Researcher: The target is a DUF3024 domain-containing protein from Vibrio: MSNSKPYYIYMASRCAINDFEVIGLEPMIVEFIRFGVTMSLVSLLQKQVETRAEAICRHRNQSMPTELGKADFESILNGVIFFNQHYLLDSSHFDYTSPVAKVYWDETAQSWLLFMIDDQNDEQWLAYPYLSQSQDLTAIMREIDKDPKDLFW

The starting minibinder has 63 residues: VSPISDERLARILARNIRRYSRRFERERGDPDGSEEYIRALLAAINRMEALLRRVERRIRARQ

A model of the two together, with the target as the first chain:
């Protein structure tokens, strides 16, 4: 006669003993895993948008005259802001910066939002009407780089 | 990389000169305005105007 009953009793006893503790811990463990996965995904999205922003700025600075300023970006929470930066010839730091575009990850929409500066108020962000949001970051960055409507740079 | 056309470059320069000129007038009228910042805005405007004049000459030379 097999002694599989002690094994089943042991498994059942472990479940019964651990049910009080494990039930309380299992929801917390799942919550920690879900939180950790969420933080990792947000970090990957942030690294992706920063890498693309750097490439855009590099491309523009290689192809545009310096009189239009130096393209650069700043990281923000869940995105980036693009700038033009201007120097005085006799200065070693930026003398004037102007905002160009904002790219922001919207968790609710699960998409990238694209903003432009209001030409009449250079402190006001407006949704970019020709591509205000997309899940495709490449499309967002191509729109900023090509600037087909002359609304960003 | 294809260079920007002279016609597009001229539009962009004119737009930026307009934007920076508005900012310059605002800052110059502000009693708390920074002299260094105001000079930087004017220098940027002057550089863009000089480039715009060169671009406009290029466009005319092709016509």
């Amino acid at each position: 006669m097999s002694n599989s009953k002690p094994y089943y009793i042991y498994m059942a006893s472990r479940c019964a003993i651990n049910d009080f503790e494990v039930i309380g811990l299992e929801p917390m463990i799942v919550e920690f895993i879900r939180f950790g996965v969420t933080m990792s995904l947000v970090s990957l999205l942030q690294k992706q948008v920063e890498t693309r922003a750097e490439a855009i700025c590099r491309h523009r600075n290689q192809s545009m005259p310096t009189e239009l300023g130096k393209a650069d970006f700043e990281s923000i929470l869940n995105g980036v802001i693009f700038f033009n930066q201007h120097y005085l010839l006799d200065s070693s730091h930026f003398d004037y910066t102007s905002p160009v575009a904002k790219v922001y990850w919207d968790e609710t929409a699960q998409s990238w939002l694209l903003f432009m500066i209001d030409d009449q108020n250079d402190e006001q962000w407006l949704a970019y009407p020709y591509l205000s949001q997309s899940q495709d970051l490449t499309a967002i960055m191509r729109e900023i780089d090509k600037d087909p409507k002359d609304l960003f740079w | 990389v294809s260079p920007i056309s002279d016609e597009r470059l001229a539009r962009i320069l004119a737009r930026n000169i307009r934007r920076y000129s508005r900012r310059f007038e605002r800052e110059r009228g502000d009693p708390d305005g920074s002299e260094e910042y105001i000079r930087a805005l004017l220098a940027a405007i002057n550089r863009m105007e000089a480039l715009l004049r060169r671009v406009e000459r290029r466009i005319r030379a092709r016509q």

Where do they meet?

Modeller: Binder helix 1 lies against target L68, H86, D122 and the C-terminal stretch ending at W153. Helix 2 reaches target E67, Y87 and Y96. All structures here are model-generated, and the effects on binding are predicted from them, not measured.

Researcher: What does R19→A + R54→F do to the binder?

Modeller: It is predicted to bind much more weakly. R19 only grazes the target, whereas R54 forms a salt bridge with target E67 that phenylalanine cannot make. The variant has no reliable placement, and either mutation could be responsible.

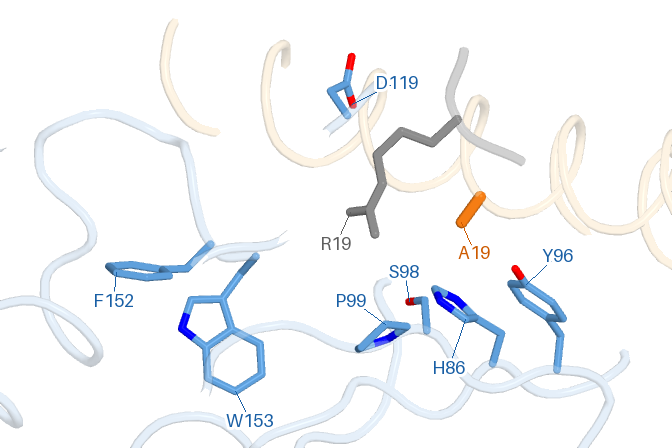
R19→A, with the old side chain gray, the new one orange, and target residues including D119, F152 and W153 blue. Throughout, dashed lines are the polar contacts of just the one model drawn; the text counts only contacts that most of the models share.

Researcher: And E27→R?

Modeller: It scores below the start. E27, in helix 1, has no consistent target partner, so contacts don't explain the cost of reversing its charge.

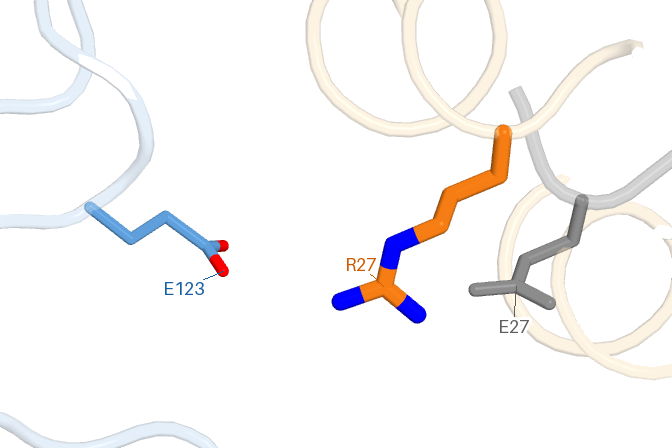
E27→R with target E123.

Researcher: What about V1→I + R54→Y?

Modeller: The pair is expected to reduce affinity. V1, in the N-terminal loop, only brushes target H59. Tyrosine removes the charge that pairs with target E67, a possible cause that this trial doesn't isolate.

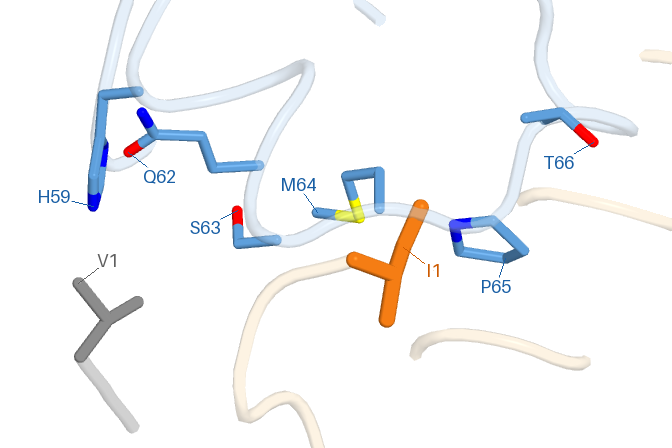
V1→I overlaid on the earlier pose, with target H59, Q62 and S63.

Researcher: How does R15→G fare?

Modeller: It is predicted to be damaging. R15, in helix 1, rests against target L151 and hydrogen-bonds to the target backbone at L151 and W153. Glycine has no side chain to do this and may also loosen the helix.

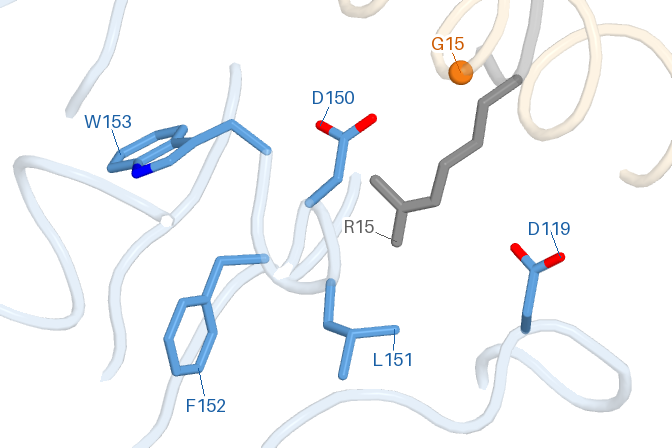
R15→G with target D150, L151 and W153.

Researcher: L41→I?

Modeller: The modelled interface deteriorates. L41, in helix 2, sits against target Y96. Isoleucine branches closer to the backbone and may fit that ring less well, though there is no dependable pose to check.

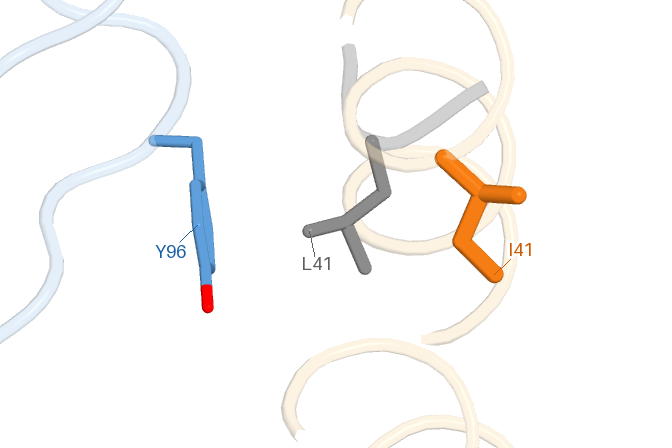
L41→I overlaid on the earlier pose, with target Y96.

Researcher: What happens with E36→L + R54→N?

Modeller: This variant is predicted to bind more weakly. E36, in helix 2, has no stable target contact, and neutral asparagine cannot keep R54's salt bridge to target E67. Their separate effects are unknown.

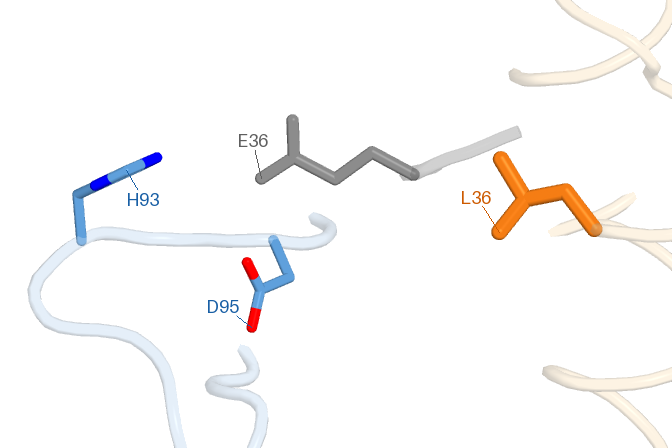
E36→L overlaid on the earlier pose, with target H93 and D95.

Researcher: And E36→R + A44→V?

Modeller: That scores far below the start. A44, also in helix 2, lightly touches target H86. Valine suits helices less well than alanine, and arginine reverses the charge at 36, but the sparse contacts don't explain so large a drop.

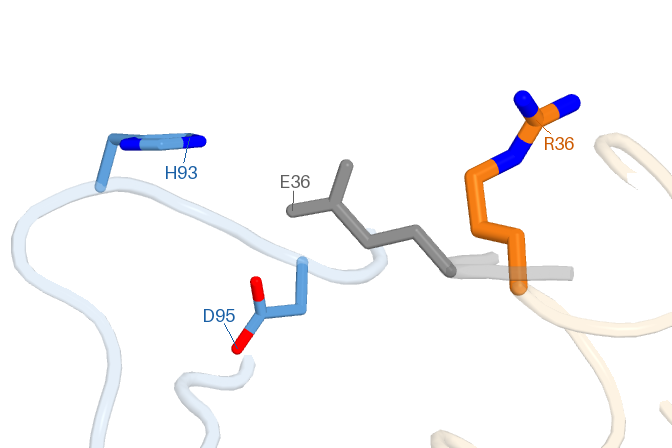
E36→R overlaid on the earlier pose, with target H93 and D95.

Researcher: What comes of I12→F + L41→M?

Modeller: The pair is predicted to be tolerated, scoring about level with the start. I12 contacts target L68, and the larger F12 also reaches target M64 and W153. M41 gives up target Y96 and merely skims L88. The binder shifts, gaining N-terminal contacts with target Q62 and S63, while its L51 and R54 lose their hold around target P65 and E67. Gains and losses may cancel, and the start remains the working design.

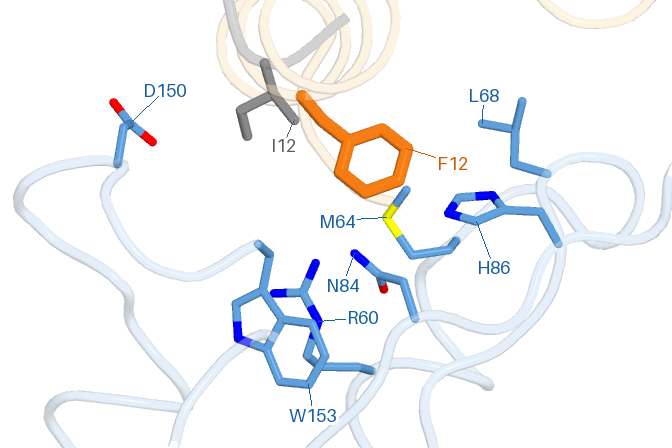
I12→F with target M64, L68 and W153.

Researcher: R8→E + R47→Q?

Modeller: This is expected to reduce affinity sharply. R8 hydrogen-bonds to the target backbone at K146 and D147 and pairs with target D150, while R47 bonds to the backbone of target Y87. Glutamate cannot donate those bonds and could repel D150, although the shorter glutamine at 47 may contribute too.

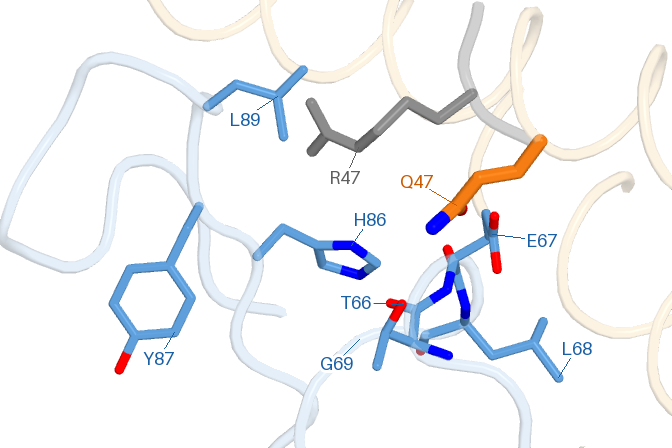
R47→Q overlaid on the earlier pose, with target H86, Y87 and L89.

Researcher: What does R15→E do?

Modeller: The variant is predicted to bind more weakly. Arginine's hydrogen-bond donors give way to an acid, which probably suits neither the target's backbone carbonyls nor its nearby D150.

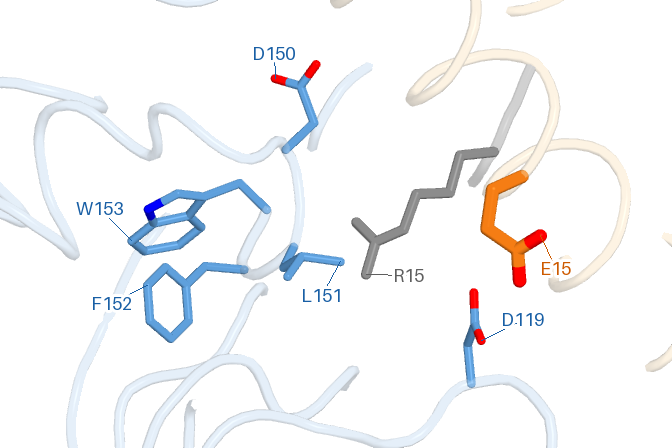
R15→E with target D150, L151 and W153.

Researcher: And R23→K?

Modeller: It scores below the working design. R23, in helix 1, forms a salt bridge with target D122. Lysine keeps the charge, so arginine's reach or its broader hydrogen-bonding group may matter.

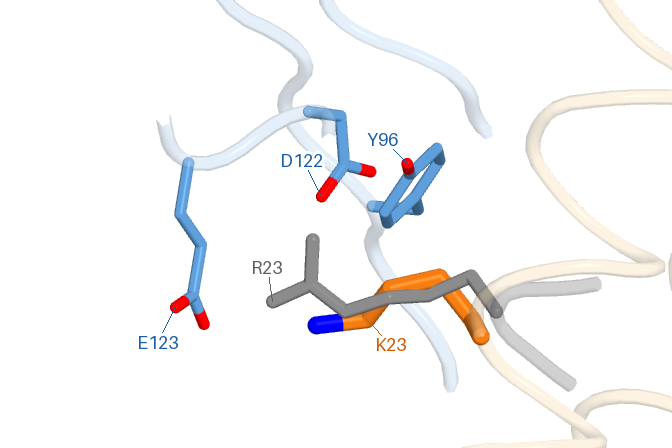
R23→K with target Y96, D122 and E123.

Researcher: How about N16→D?

Modeller: It is predicted to be severely damaging. N16, in helix 1, hydrogen-bonds to the backbone of target W153. Aspartate is nearly the same size, which suggests the trouble is exchanging an amide donor for a negative charge.

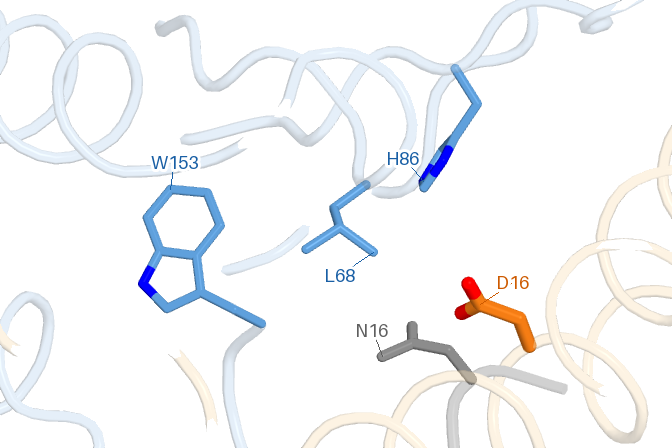
N16→D with target L68, H86 and W153.

Researcher: What about N16→Q + A44→L?

Modeller: The modelled interface improves, and this becomes the working design. The longer glutamine keeps the bond to target W153 and adds one to the backbone of target L68. Leucine nestles against target H86 and Y96, where alanine hardly reached. Either or both could supply the gain. Binder R23 also picks up a salt bridge with target E123, while L51 leaves target P65 and R54 loses target E67, so that bridge seems dispensable here.

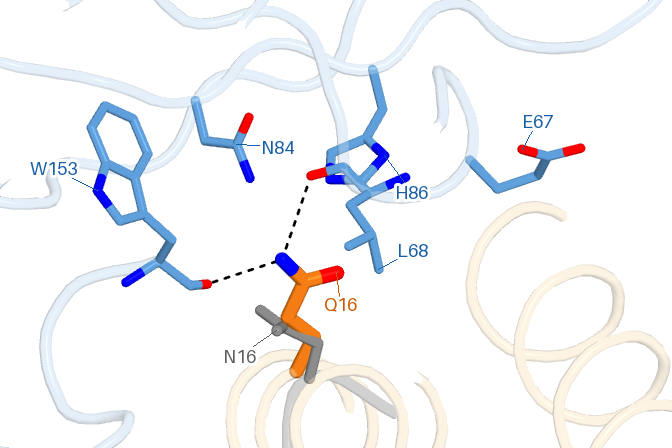
N16→Q with target L68, H86 and W153.

Researcher: And R15→N + L51→Q?

Modeller: This is predicted to bind more tightly than the working design, and both mutations carry forward. R15 at this stage bonds to the target backbone at D150 and W153. Asparagine keeps the D150 bond, and binder R19 takes up W153. Set beside glycine and glutamate, this suggests position 15 needs a donor more than a positive charge. In helix 2, Q51 retains leucine's contact with target E67 and adds a hydrogen bond to it. Neither mutation can be credited alone.

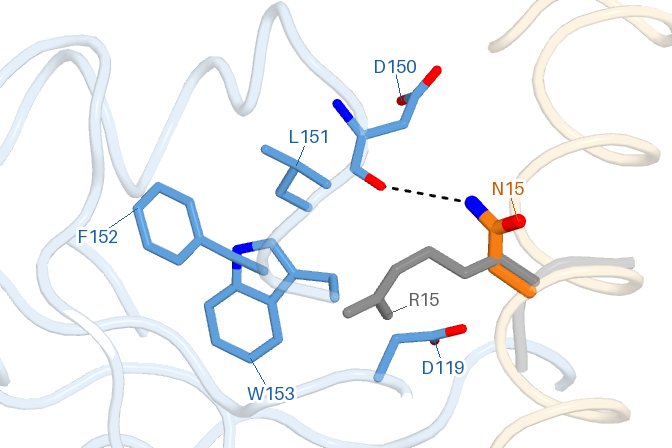
R15→N with target D150, L151 and W153.

Researcher: How does L9→I fare?

Modeller: It is predicted to be advantageous and joins the working design. Leucine here in helix 1 contacts only target L68 by this point, whereas isoleucine meets both P65 and L68. Its branching probably fits this hydrophobic patch better, despite binder R23 losing contact with target Y96.

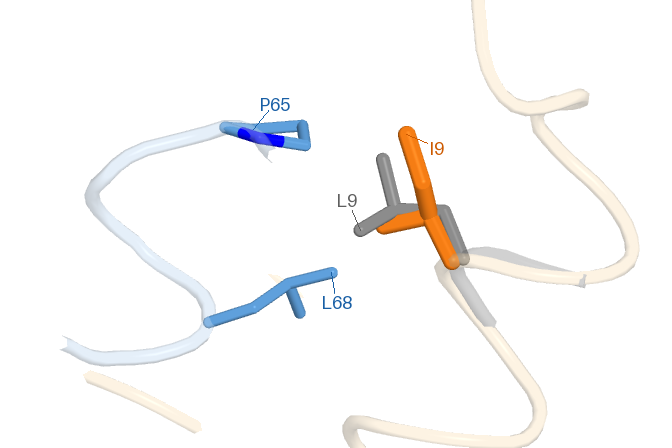
L9→I with target P65 and L68.

Researcher: R19→K + I38→V?

Modeller: Predicted binding is about unchanged, so neither is kept. R19 lies against target D119 and bonds to the W153 backbone, while lysine makes only glancing contacts. Position 38 has no lasting target contact with either side chain. Binder R22 loses its hydrogen bond to target Q120, but R47 gains contact with target L88, perhaps compensating.

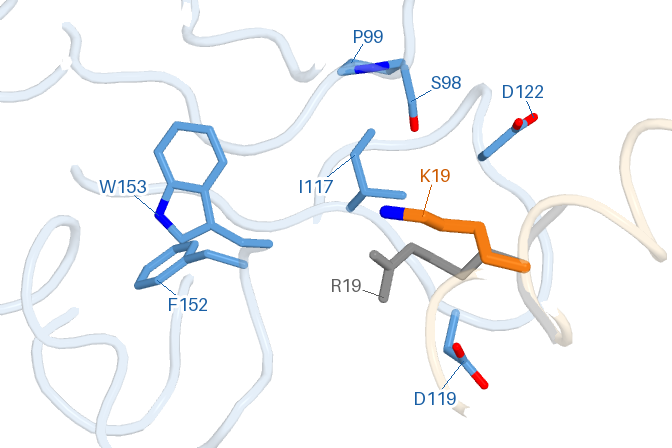
R19→K with target D119, F152 and W153.

Researcher: Which design is best overall?

Modeller: The one carrying L9→I + R15→N + N16→Q + A44→L + L51→Q. It scores far above the start, with a confidently predicted interface: VSPISDERIARILANQIRRYSRRFERERGDPDGSEEYIRALLALINRMEAQLRRVERRIRARQ

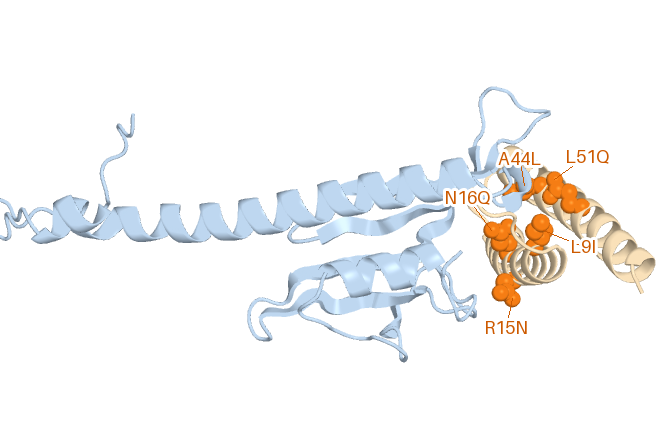
The final complex, with the target pale blue, the binder pale orange and side chains that differ from the start as orange spheres.

Researcher: What does this target want from a binder?

Modeller: The predictions favor hydrophobic side chains on two patches: binder I4, I9, I12 and L13 against target M64, P65 and L68, and binder Y20, Y37, L41 and L44 around target Y96 and its neighbours. Shape counts, since isoleucine is preferred at 9 and leucine at 41.

They also favor neutral amides at binder 15 and 16 facing the target backbone, and at 51 beside target E67, though those gains come from paired mutations. Arginines meet the target's acids: binder 8 and 11 at D150, 18 at D119, and 23 and 26 at D122.

They argue against acids at binder 15, 16 and probably 8, glycine at 15, lysine at 23 and arginine at 27.